A phenylalanine on a β-strand of spermine N(1)-acetyltransferase 1 from Sauria marks the site discussed here, with leucines from a nearby helix and strands around it and a glycine-containing loop to one side. The binder is a 113-residue nanobody. All structures and outcomes come from computational prediction, and none has been tested experimentally.

Target sequence: MSSNSLNRFRVRPAEPRDCTEILRLIKELAAFENMPNAVKVTETDLLRDGFGSRPFFQCLIAEANKDDAMQETDIVGFAMYYYTYDPWIGKLLYLEDFYVMDEYRGWGIGTELLKRLSQQSKPTAAACISLLLFGTSHL

Starting nanobody: EVQLVESGGGVVQPGGSLRLSCVASRITDPLSLVAWYRQTPGNQRDWLATIILESITNYADSVKGRFTVSRDNAKNTVYLQMNSLRPEDTALYYCRDYVRLYWGQGTLVTVSS

The two are predicted to dock like this:
């Protein structure tokens, strides 16, 4: 592992200011799946539903460094997830959407997003990550 | 261009076993998030099992206890071990890499008496 790979990107929790970029990435994923018109959620929906008093989802984002002198980053990937509850096991983390932009694949971003989610799911009960339901109506 | 290749399908009697493999032809990252699906004619693809990172696994109720997903990191290969096969397991089986969003071409499993 080189110092350049350590400085190429970072993963952090999403903040309300990220909703525009999260929506862009959701639409890119939908377009990749040949469903460009399937996305009905708006930026206002994401703000209300992910960052209000009772969030329905949480999100990690990946930032890639473009220019150190300008301190600019691009938002290049995300993982959208939520917790469900199992009456025998307890809290379960359910990964709904997961996407990294094609030009940033091979950087280890996807693996880092998954490692961060795995670490979040461990600390208390026997939590596990349930996969995005891939099918017909989601994406 | 990356392609996923499933292999290991074939014809087997009820109660038999098969092991399917999923490997990428060109890969620079590990297969960190892979899922197995199956499809019968005229139906949607059904999710079966997922492996995340080293050992986080999930299974559909219909295959839990009979199917096991695993990986060999040295070969960058994901496996689906299918035991106690039933005629209703007859299908085209696919793997999907969720980091790169690719599907394989599928491998046919036929379970017949």
């Amino acid at each position: 592992m080189s110092s350049n790979s350590l400085n190429r990107f970072r993963v952090r929790p999403a903040e309300p200011r990220d909703c525009t970029e999260i929506l862009r990435l959701i639409k890119e994923l939908a377009a990749f799946e040949n469903m460009p018109n399937a996305v009905k959620v708006t930026e206002t929906d994401l703000l209300r539903d992910g960052f209000g008093s009772r969030p329905f989802f949480q999100c990690l984002i990946a930032e890639a460094n473009k220019d150190d002198a300008m301190q600019e980053t691009d938002i290049v990937g995300f993982a959208m997830y939520y917790y469900t509850y199992d009456p025998w096991i307890g809290k379960l983390l359910y990964l709904e959407d997961f996407y990294v932009m094609d030009e940033y694949r091979g950087w280890g971003i996807g693996t880092e997003l998954l490692k961060r989610l795995s670490q979040q799911s461990k600390p208390t009960a026997a939590a596990c990550i349930s996969l995005l339901l891939f099918g017909t109506s989601h994406l | 261009e990356v392609q996923l290749v499933e292999s290991g399908g074939g014809v087997v009697q009820p109660g038999g076993s098969l092991r399917l493999s999923c490997v990428a032809s060109r890969i620079t990252d590990p297969l960190s998030l892979v899922a197995w699906y199956r499809q019968t004619p005229g139906n949607q693809r059904d999710w079966l099992a997922t492996i995340i990172l080293e050992s986080i696994t999930n299974y559909a109720d219909s295959v839990k206890g009979r199917f096991t997903v695993s990986r060999d990191n040295a070969k960058n290969t994901v496996y689906l071990q299918m035991n106690s096969l039933r005629p209703e397991d007859t299908a085209l089986y696919y793997c999907r890499d969720y980091v790169r969003l690719y599907w394989g071409q599928g491998t046919l499993v036929t379970v017949s008496s």

Numbering runs sequentially along each chain and follows no antibody scheme. At the start, binder L33 (CDR1) and V99 (CDR3) rest on that phenylalanine, target F98. Binder I52, L53 and I56 (CDR2) cover target L114, K115 and I129, while binder R96 forms a salt bridge with target E33. Every substitution is in the nanobody, and each variant is built on and compared with the current lead, initially the starting design.

## S55W

S55W leaves predicted binding unchanged. The CDR2 serine has no stable contact with the target, and tryptophan only grazes target S118. The position appears to lie at the rim, where a large ring fits but finds little to bury. The starting design remains the lead.

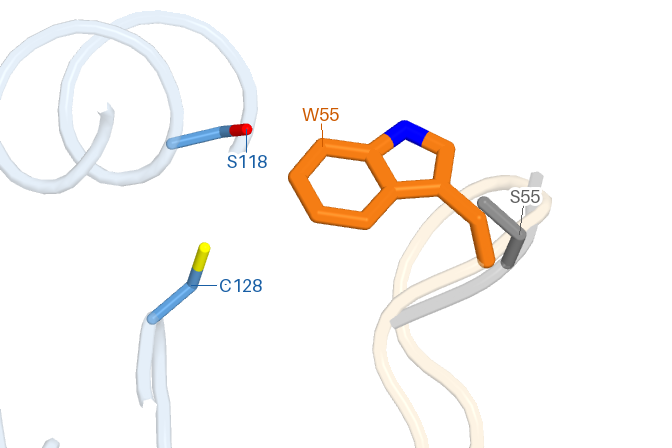
Binder S55W near target S118 and C128, with the old side chain gray, the new one orange and target residues blue. Dashes in these pictures mark polar contacts in a single prediction; the text counts only contacts that most of the models share.

## L101W

With L101W, predicted binding stays about the same. In CDR3, leucine lies against target L29, F32 and Y99. Tryptophan keeps these partners, reaches target E33 and F98, and hydrogen-bonds to the F98 backbone. The nanobody also shifts, so accommodating the ring may cost as much as the new contacts return. Leucine stays.

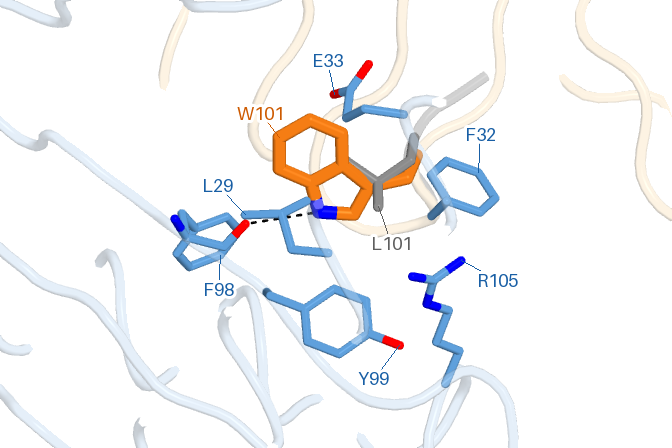
Binder L101W among target L29, F32, E33, F98 and Y99.

## S32A/L33S/L53F/N58L

The combination S32A/L33S/L53F/N58L is predicted to weaken binding greatly. In the lead, binder S32 hydrogen-bonds to target T111 and binder N58 to the backbone of target I129. Binder L33 sits on target F98, L114 and L131, and binder L53 on target L114 and K115.

The variant cannot be placed reliably and is discarded. Putting a small polar serine on a hydrophobic patch is a plausible cause, as is crowding by phenylalanine, but the effects cannot be separated.

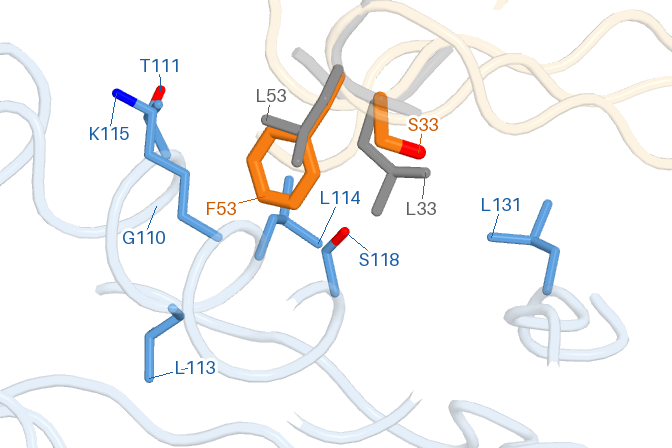
Binder L53F and L33S, laid onto the earlier design's pose, near target T111, L114, K115 and L131.

## I52R

I52R is expected to reduce affinity sharply. The CDR2 isoleucine nestles against target L114 and I129, whereas the arginine variant has no dependable binding orientation. A long, charged side chain probably cannot be buried between these nonpolar residues. Isoleucine is retained.

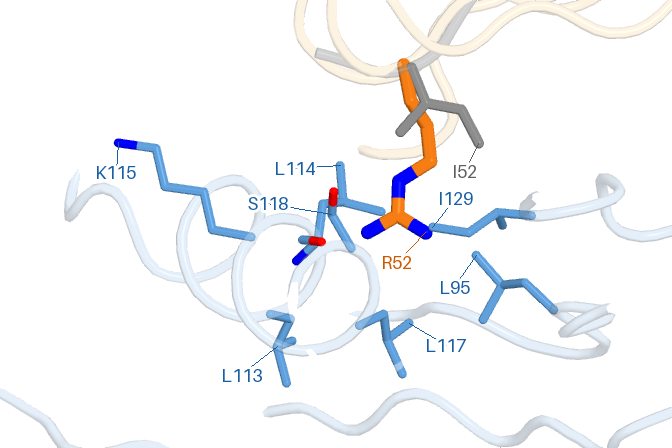
Binder I52R, laid onto the earlier design's pose, near target L114, K115 and I129.

## S32A

On its own, S32A makes no appreciable difference to predicted binding. The CDR1 serine's hydrogen bond to target T111 gives way to faint contact with T111 and L114. That bond therefore seems dispensable, and S32A alone does not account for the earlier combined result. The lead keeps serine.

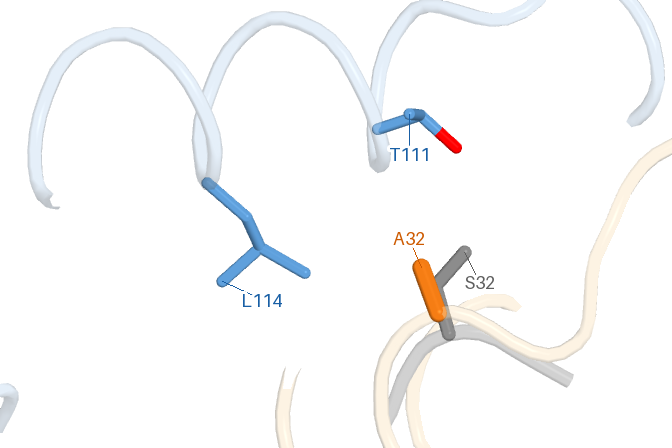
Binder S32A beside target T111 and L114.

## Y98V

Predicted binding is essentially unchanged by Y98V. This CDR3 tyrosine leans on target F134, while the smaller valine just brushes target F98 and L132. The aromatic contact apparently contributes little, and the substitution is not adopted.

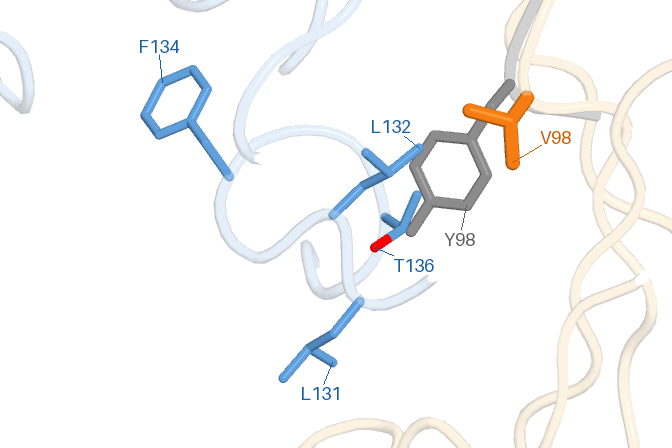
Binder Y98V near target L131, L132, F134 and T136.

## R100Y

R100Y is predicted to strengthen binding. Arginine at this CDR3 position engages target R105 only through a backbone hydrogen bond. Tyrosine preserves that bond, lies against R105 and adds a hydrogen bond to the backbone of target G106. Binder framework residue W47 also gains contact with target L133.

An aromatic ring is a good partner for arginine, and the substitution removes a positive charge near another, so both effects may help. This variant becomes the current lead.

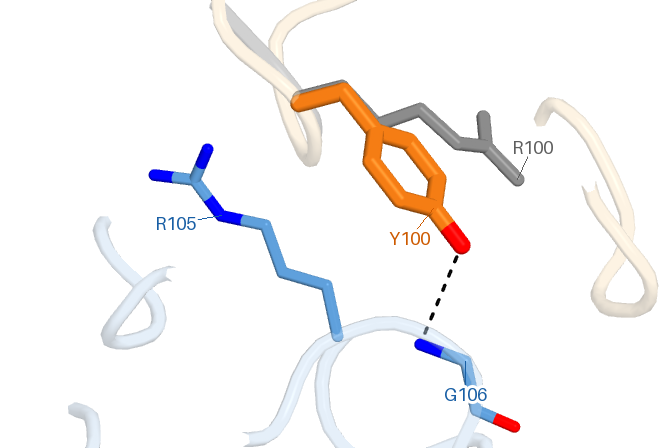
Binder R100Y beside target R105 and G106.

## I56A

I56A is expected to reduce affinity. The CDR2 isoleucine covers target I129, and alanine makes no lasting contact. A methyl group is presumably too short to shield this hydrophobic residue. The lead keeps I56.

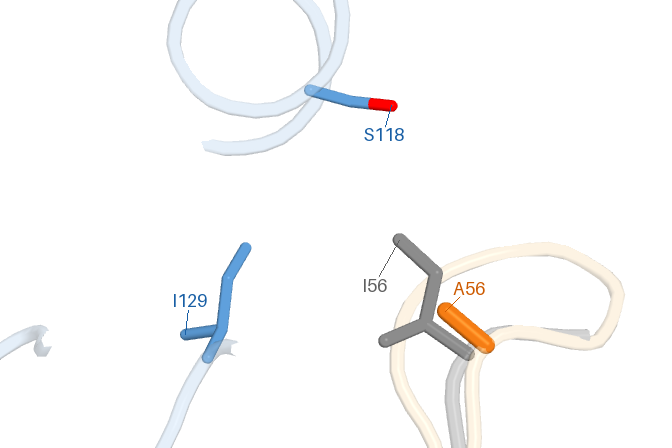
Binder I56A near target S118 and I129.

## L53W

Predicted binding is severely reduced by L53W. Leucine in CDR2 fits against L114 and K115 on the target helix, but with tryptophan no credible complex emerges. Since both side chains are hydrophobic, size and shape are the likely problem. The variant is dropped.

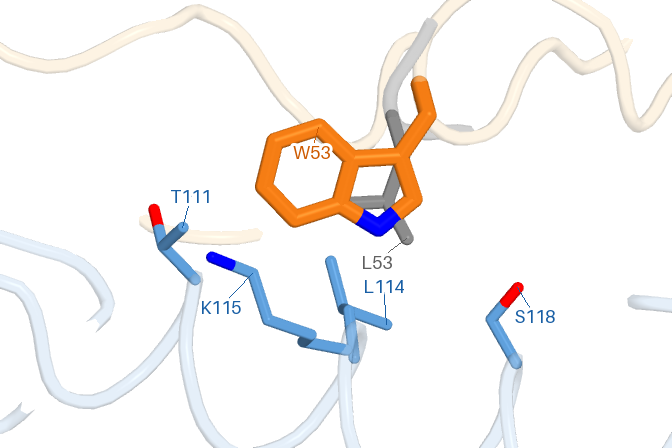
Binder L53W near target T111, L114, K115 and S118.

## R26N

R26N is expected to enhance affinity. Neither arginine nor asparagine at this CDR1 position contacts the target consistently. Elsewhere, binder L101 gains contact with target R105, and binder Y100 loses its hydrogen bond to target G106. These contacts do not explain the gain, which could reflect altered loop shape or charge. R26N joins R100Y in the current lead.

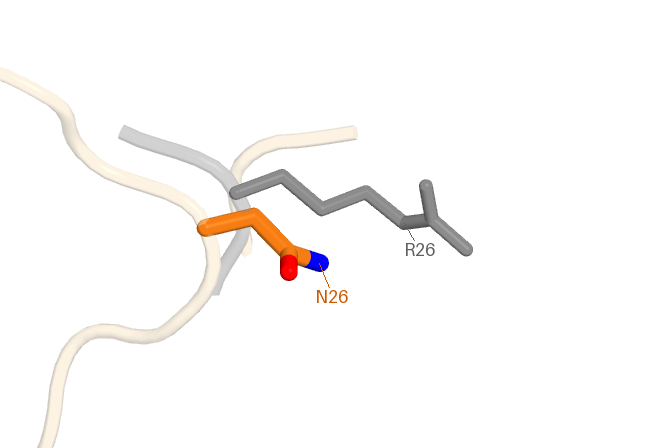
Binder R26N, with no target residue close enough to be drawn.

## S32D

S32D is predicted to weaken binding. Aspartate, like the lead's serine, touches and hydrogen-bonds to target T111. Binder D29 gains a hydrogen bond to the backbone of target G106, while binder L101 loses contact with target R105.

Because alanine is tolerated here, the likelier difficulty is partly burying a carboxylate near the target helix, a cost that a hydrogen bond need not repay. Serine stays.

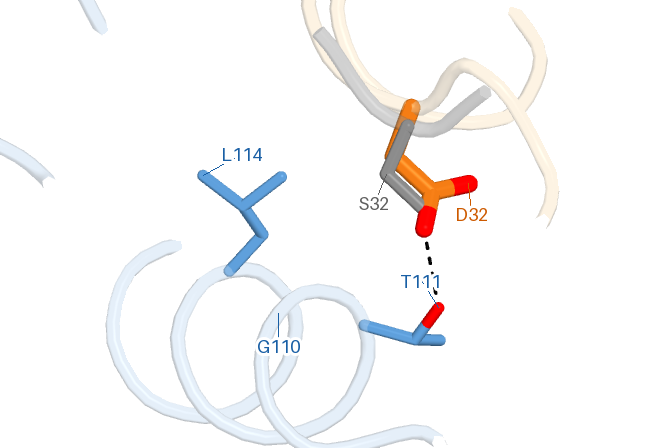
Binder S32D near target G110, T111 and L114.

## T28M/L53I/N58S/Y100P

For T28M/L53I/N58S/Y100P, predicted binding falls steeply. In the current lead, binder T28 hydrogen-bonds to the backbone of target G106, and binder L53 rests on target L114 and K115. Binder N58 by now only skims target L131, while binder Y100 lies against target R105 and bonds to it through the backbone.

The variant's position on the target is uncertain. Proline removes both a ring and a backbone NH, and isoleucine changes the branching against the helix, but no single substitution can be blamed. None is kept.

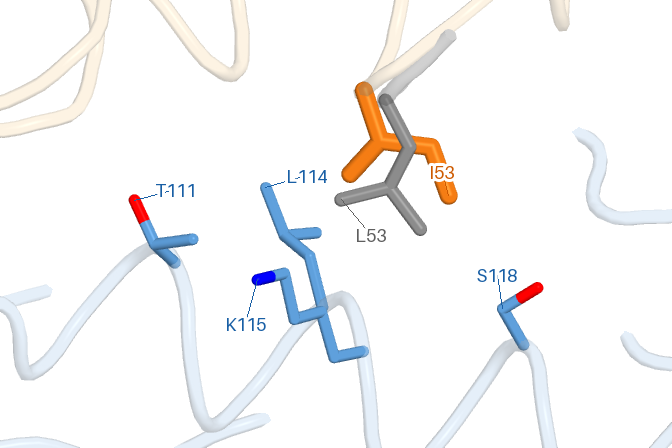
Binder L53I, one of this variant's substitutions, near target T111, L114, K115 and S118.

## I52V

I52V has a roughly neutral effect on predicted binding. Isoleucine in the current lead touches target L114, and valine touches both L114 and I129. Read alongside I52R, this suggests that compact, nonpolar character matters more here than one extra carbon. The lead is unchanged.

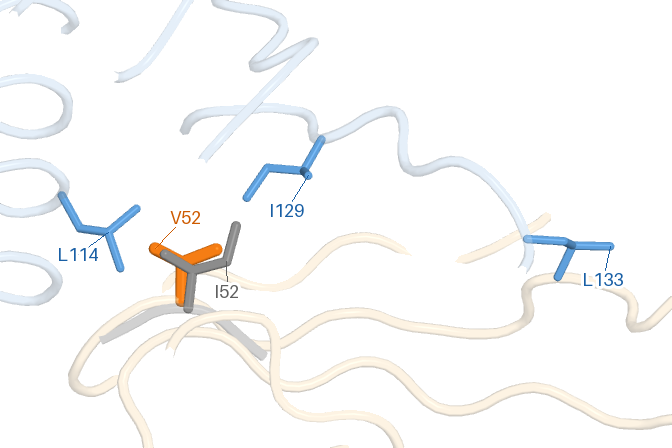
Binder I52V near target L114, I129 and L133.

## V99E

With V99E, predicted binding is reduced. Glutamate keeps this CDR3 position's backbone hydrogen bond to target R105 but loses valine's packing against target F98. Binder D29 also loses its contact with target G106 and its hydrogen bond to the target G108 backbone, although binder L33 gains target L131. A carboxylate is probably a poor cover for the phenyl ring, and valine is retained.

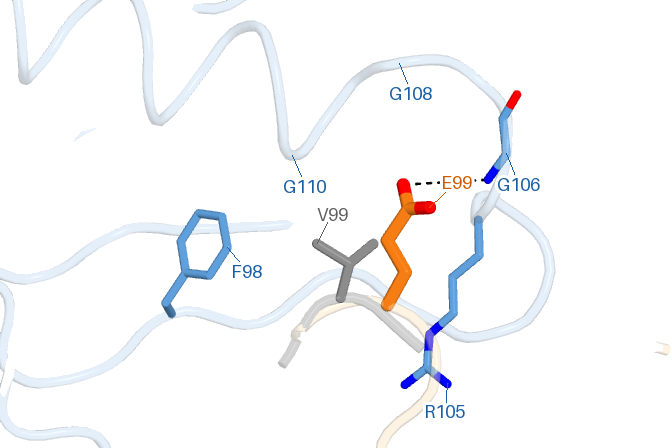
Binder V99E near target F98, R105, G106 and G108.

## L33P

L33P is predicted to weaken binding substantially. Proline keeps leucine's contacts with target F98 and L114 and adds L131, but the nanobody moves. Binder S32 loses its hold on target T111, which binder D29 and L31 now contact instead. D29 gives up its hydrogen bond to target G108, and binder Y100 regains one to target G106.

Proline's restricted backbone may distort CDR1, so similar local contacts need not mean an equally good fit. The variant is set aside.

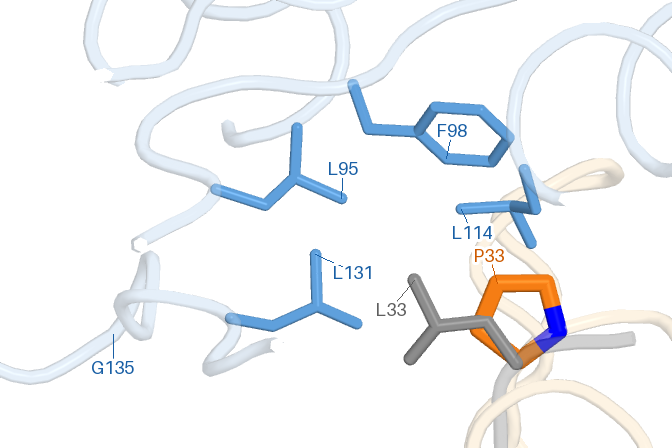
Binder L33P near target L95, F98, L114 and L131.

## Y100K

Y100K is expected to reduce affinity by a wide margin. The backbone hydrogen bond to target R105 survives, but the side-chain packing disappears. Lysine offers no flat surface and brings a positive charge near the target's arginine. This fits the earlier preference for tyrosine over arginine, though the contacts alone hardly explain so large a drop. Y100 stays.

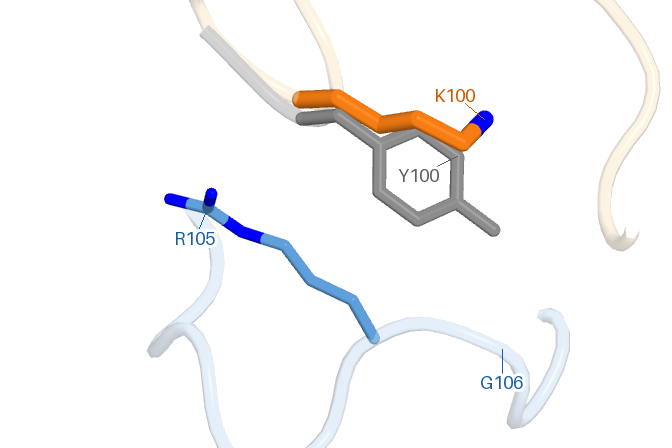
Binder Y100K beside target R105 and G106.

## T28D/L33Y/N58R/Y98M

Predicted binding is improved by T28D/L33Y/N58R/Y98M. Binder Y33 keeps leucine's contacts with target F98 and L114 and extends to target L95. Binder R58 hydrogen-bonds to target S130 and lies along S130 and L131, where asparagine only skimmed L131. The other substitutions loosen contacts: binder D28 loses threonine's hydrogen bond to target G106 and merely grazes it, and binder M98 trades tyrosine's packing on target T136 for light contact with target F98 and L133.

The nanobody shifts as well. Binder V2 meets target R105, binder D29 hydrogen-bonds to the target G106 backbone, and binder V99 forms a backbone-to-backbone hydrogen bond with target V100. Binder V99 and Y100 lose their backbone bonds to R105, and binder L101 no longer touches it. Fuller hydrophobic packing and better reach toward S130 could explain the gain, but no substitution is isolated. All four are carried forward.

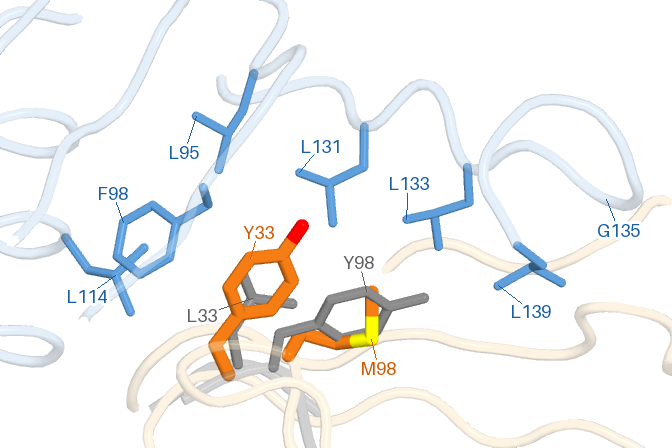
Binder L33Y and Y98M near target L95, F98, L114, L131 and L133.

## The resulting design

The best design overall carries R26N/T28D/L33Y/N58R/Y98M/R100Y. Its predicted binding is far stronger than that of the starting nanobody, and its interface is modelled with confidence.

Final nanobody: EVQLVESGGGVVQPGGSLRLSCVASNIDDPLSYVAWYRQTPGNQRDWLATIILESITRYADSVKGRFTVSRDNAKNTVYLQMNSLRPEDTALYYCRDMVYLYWGQGTLVTVSS

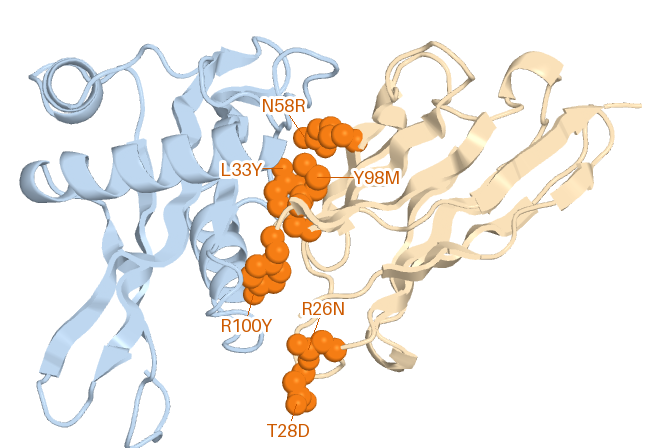
The whole final complex, with the target pale blue, the binder pale orange and side chains that differ from the start shown as orange spheres.

## What the target asks of a binder

The predictions favor nonpolar cover for target F98, L114 and I129. Binder position 33 suits leucine or, in the final combination, tyrosine, and position 99 does better with valine than glutamate. In CDR2, they favor isoleucine or valine at 52, leucine at 53 and a hydrophobic side chain long enough to reach target I129 at 56.

Beside target R105, the preferred residue at binder position 100 is tyrosine. Leucine at 101 is sufficient for the patch around target L29, F32 and Y99. Polar contacts complete the modelled interface, including binder R96 with target E33, binder R58 with target S130 and binder D29 with target G106, though their individual value is untested. Binder position 32 accepts serine or alanine, positions 55 and 98 tolerate the changes tried, and asparagine is favored over arginine at 26 despite making no steady contact.

The predictions argue against charge on the hydrophobic face (I52R, V99E) or beside the helix (S32D), and against a positive side chain at binder position 100. They also disfavor proline at 33, tryptophan at 53 and trimming 56 to alanine.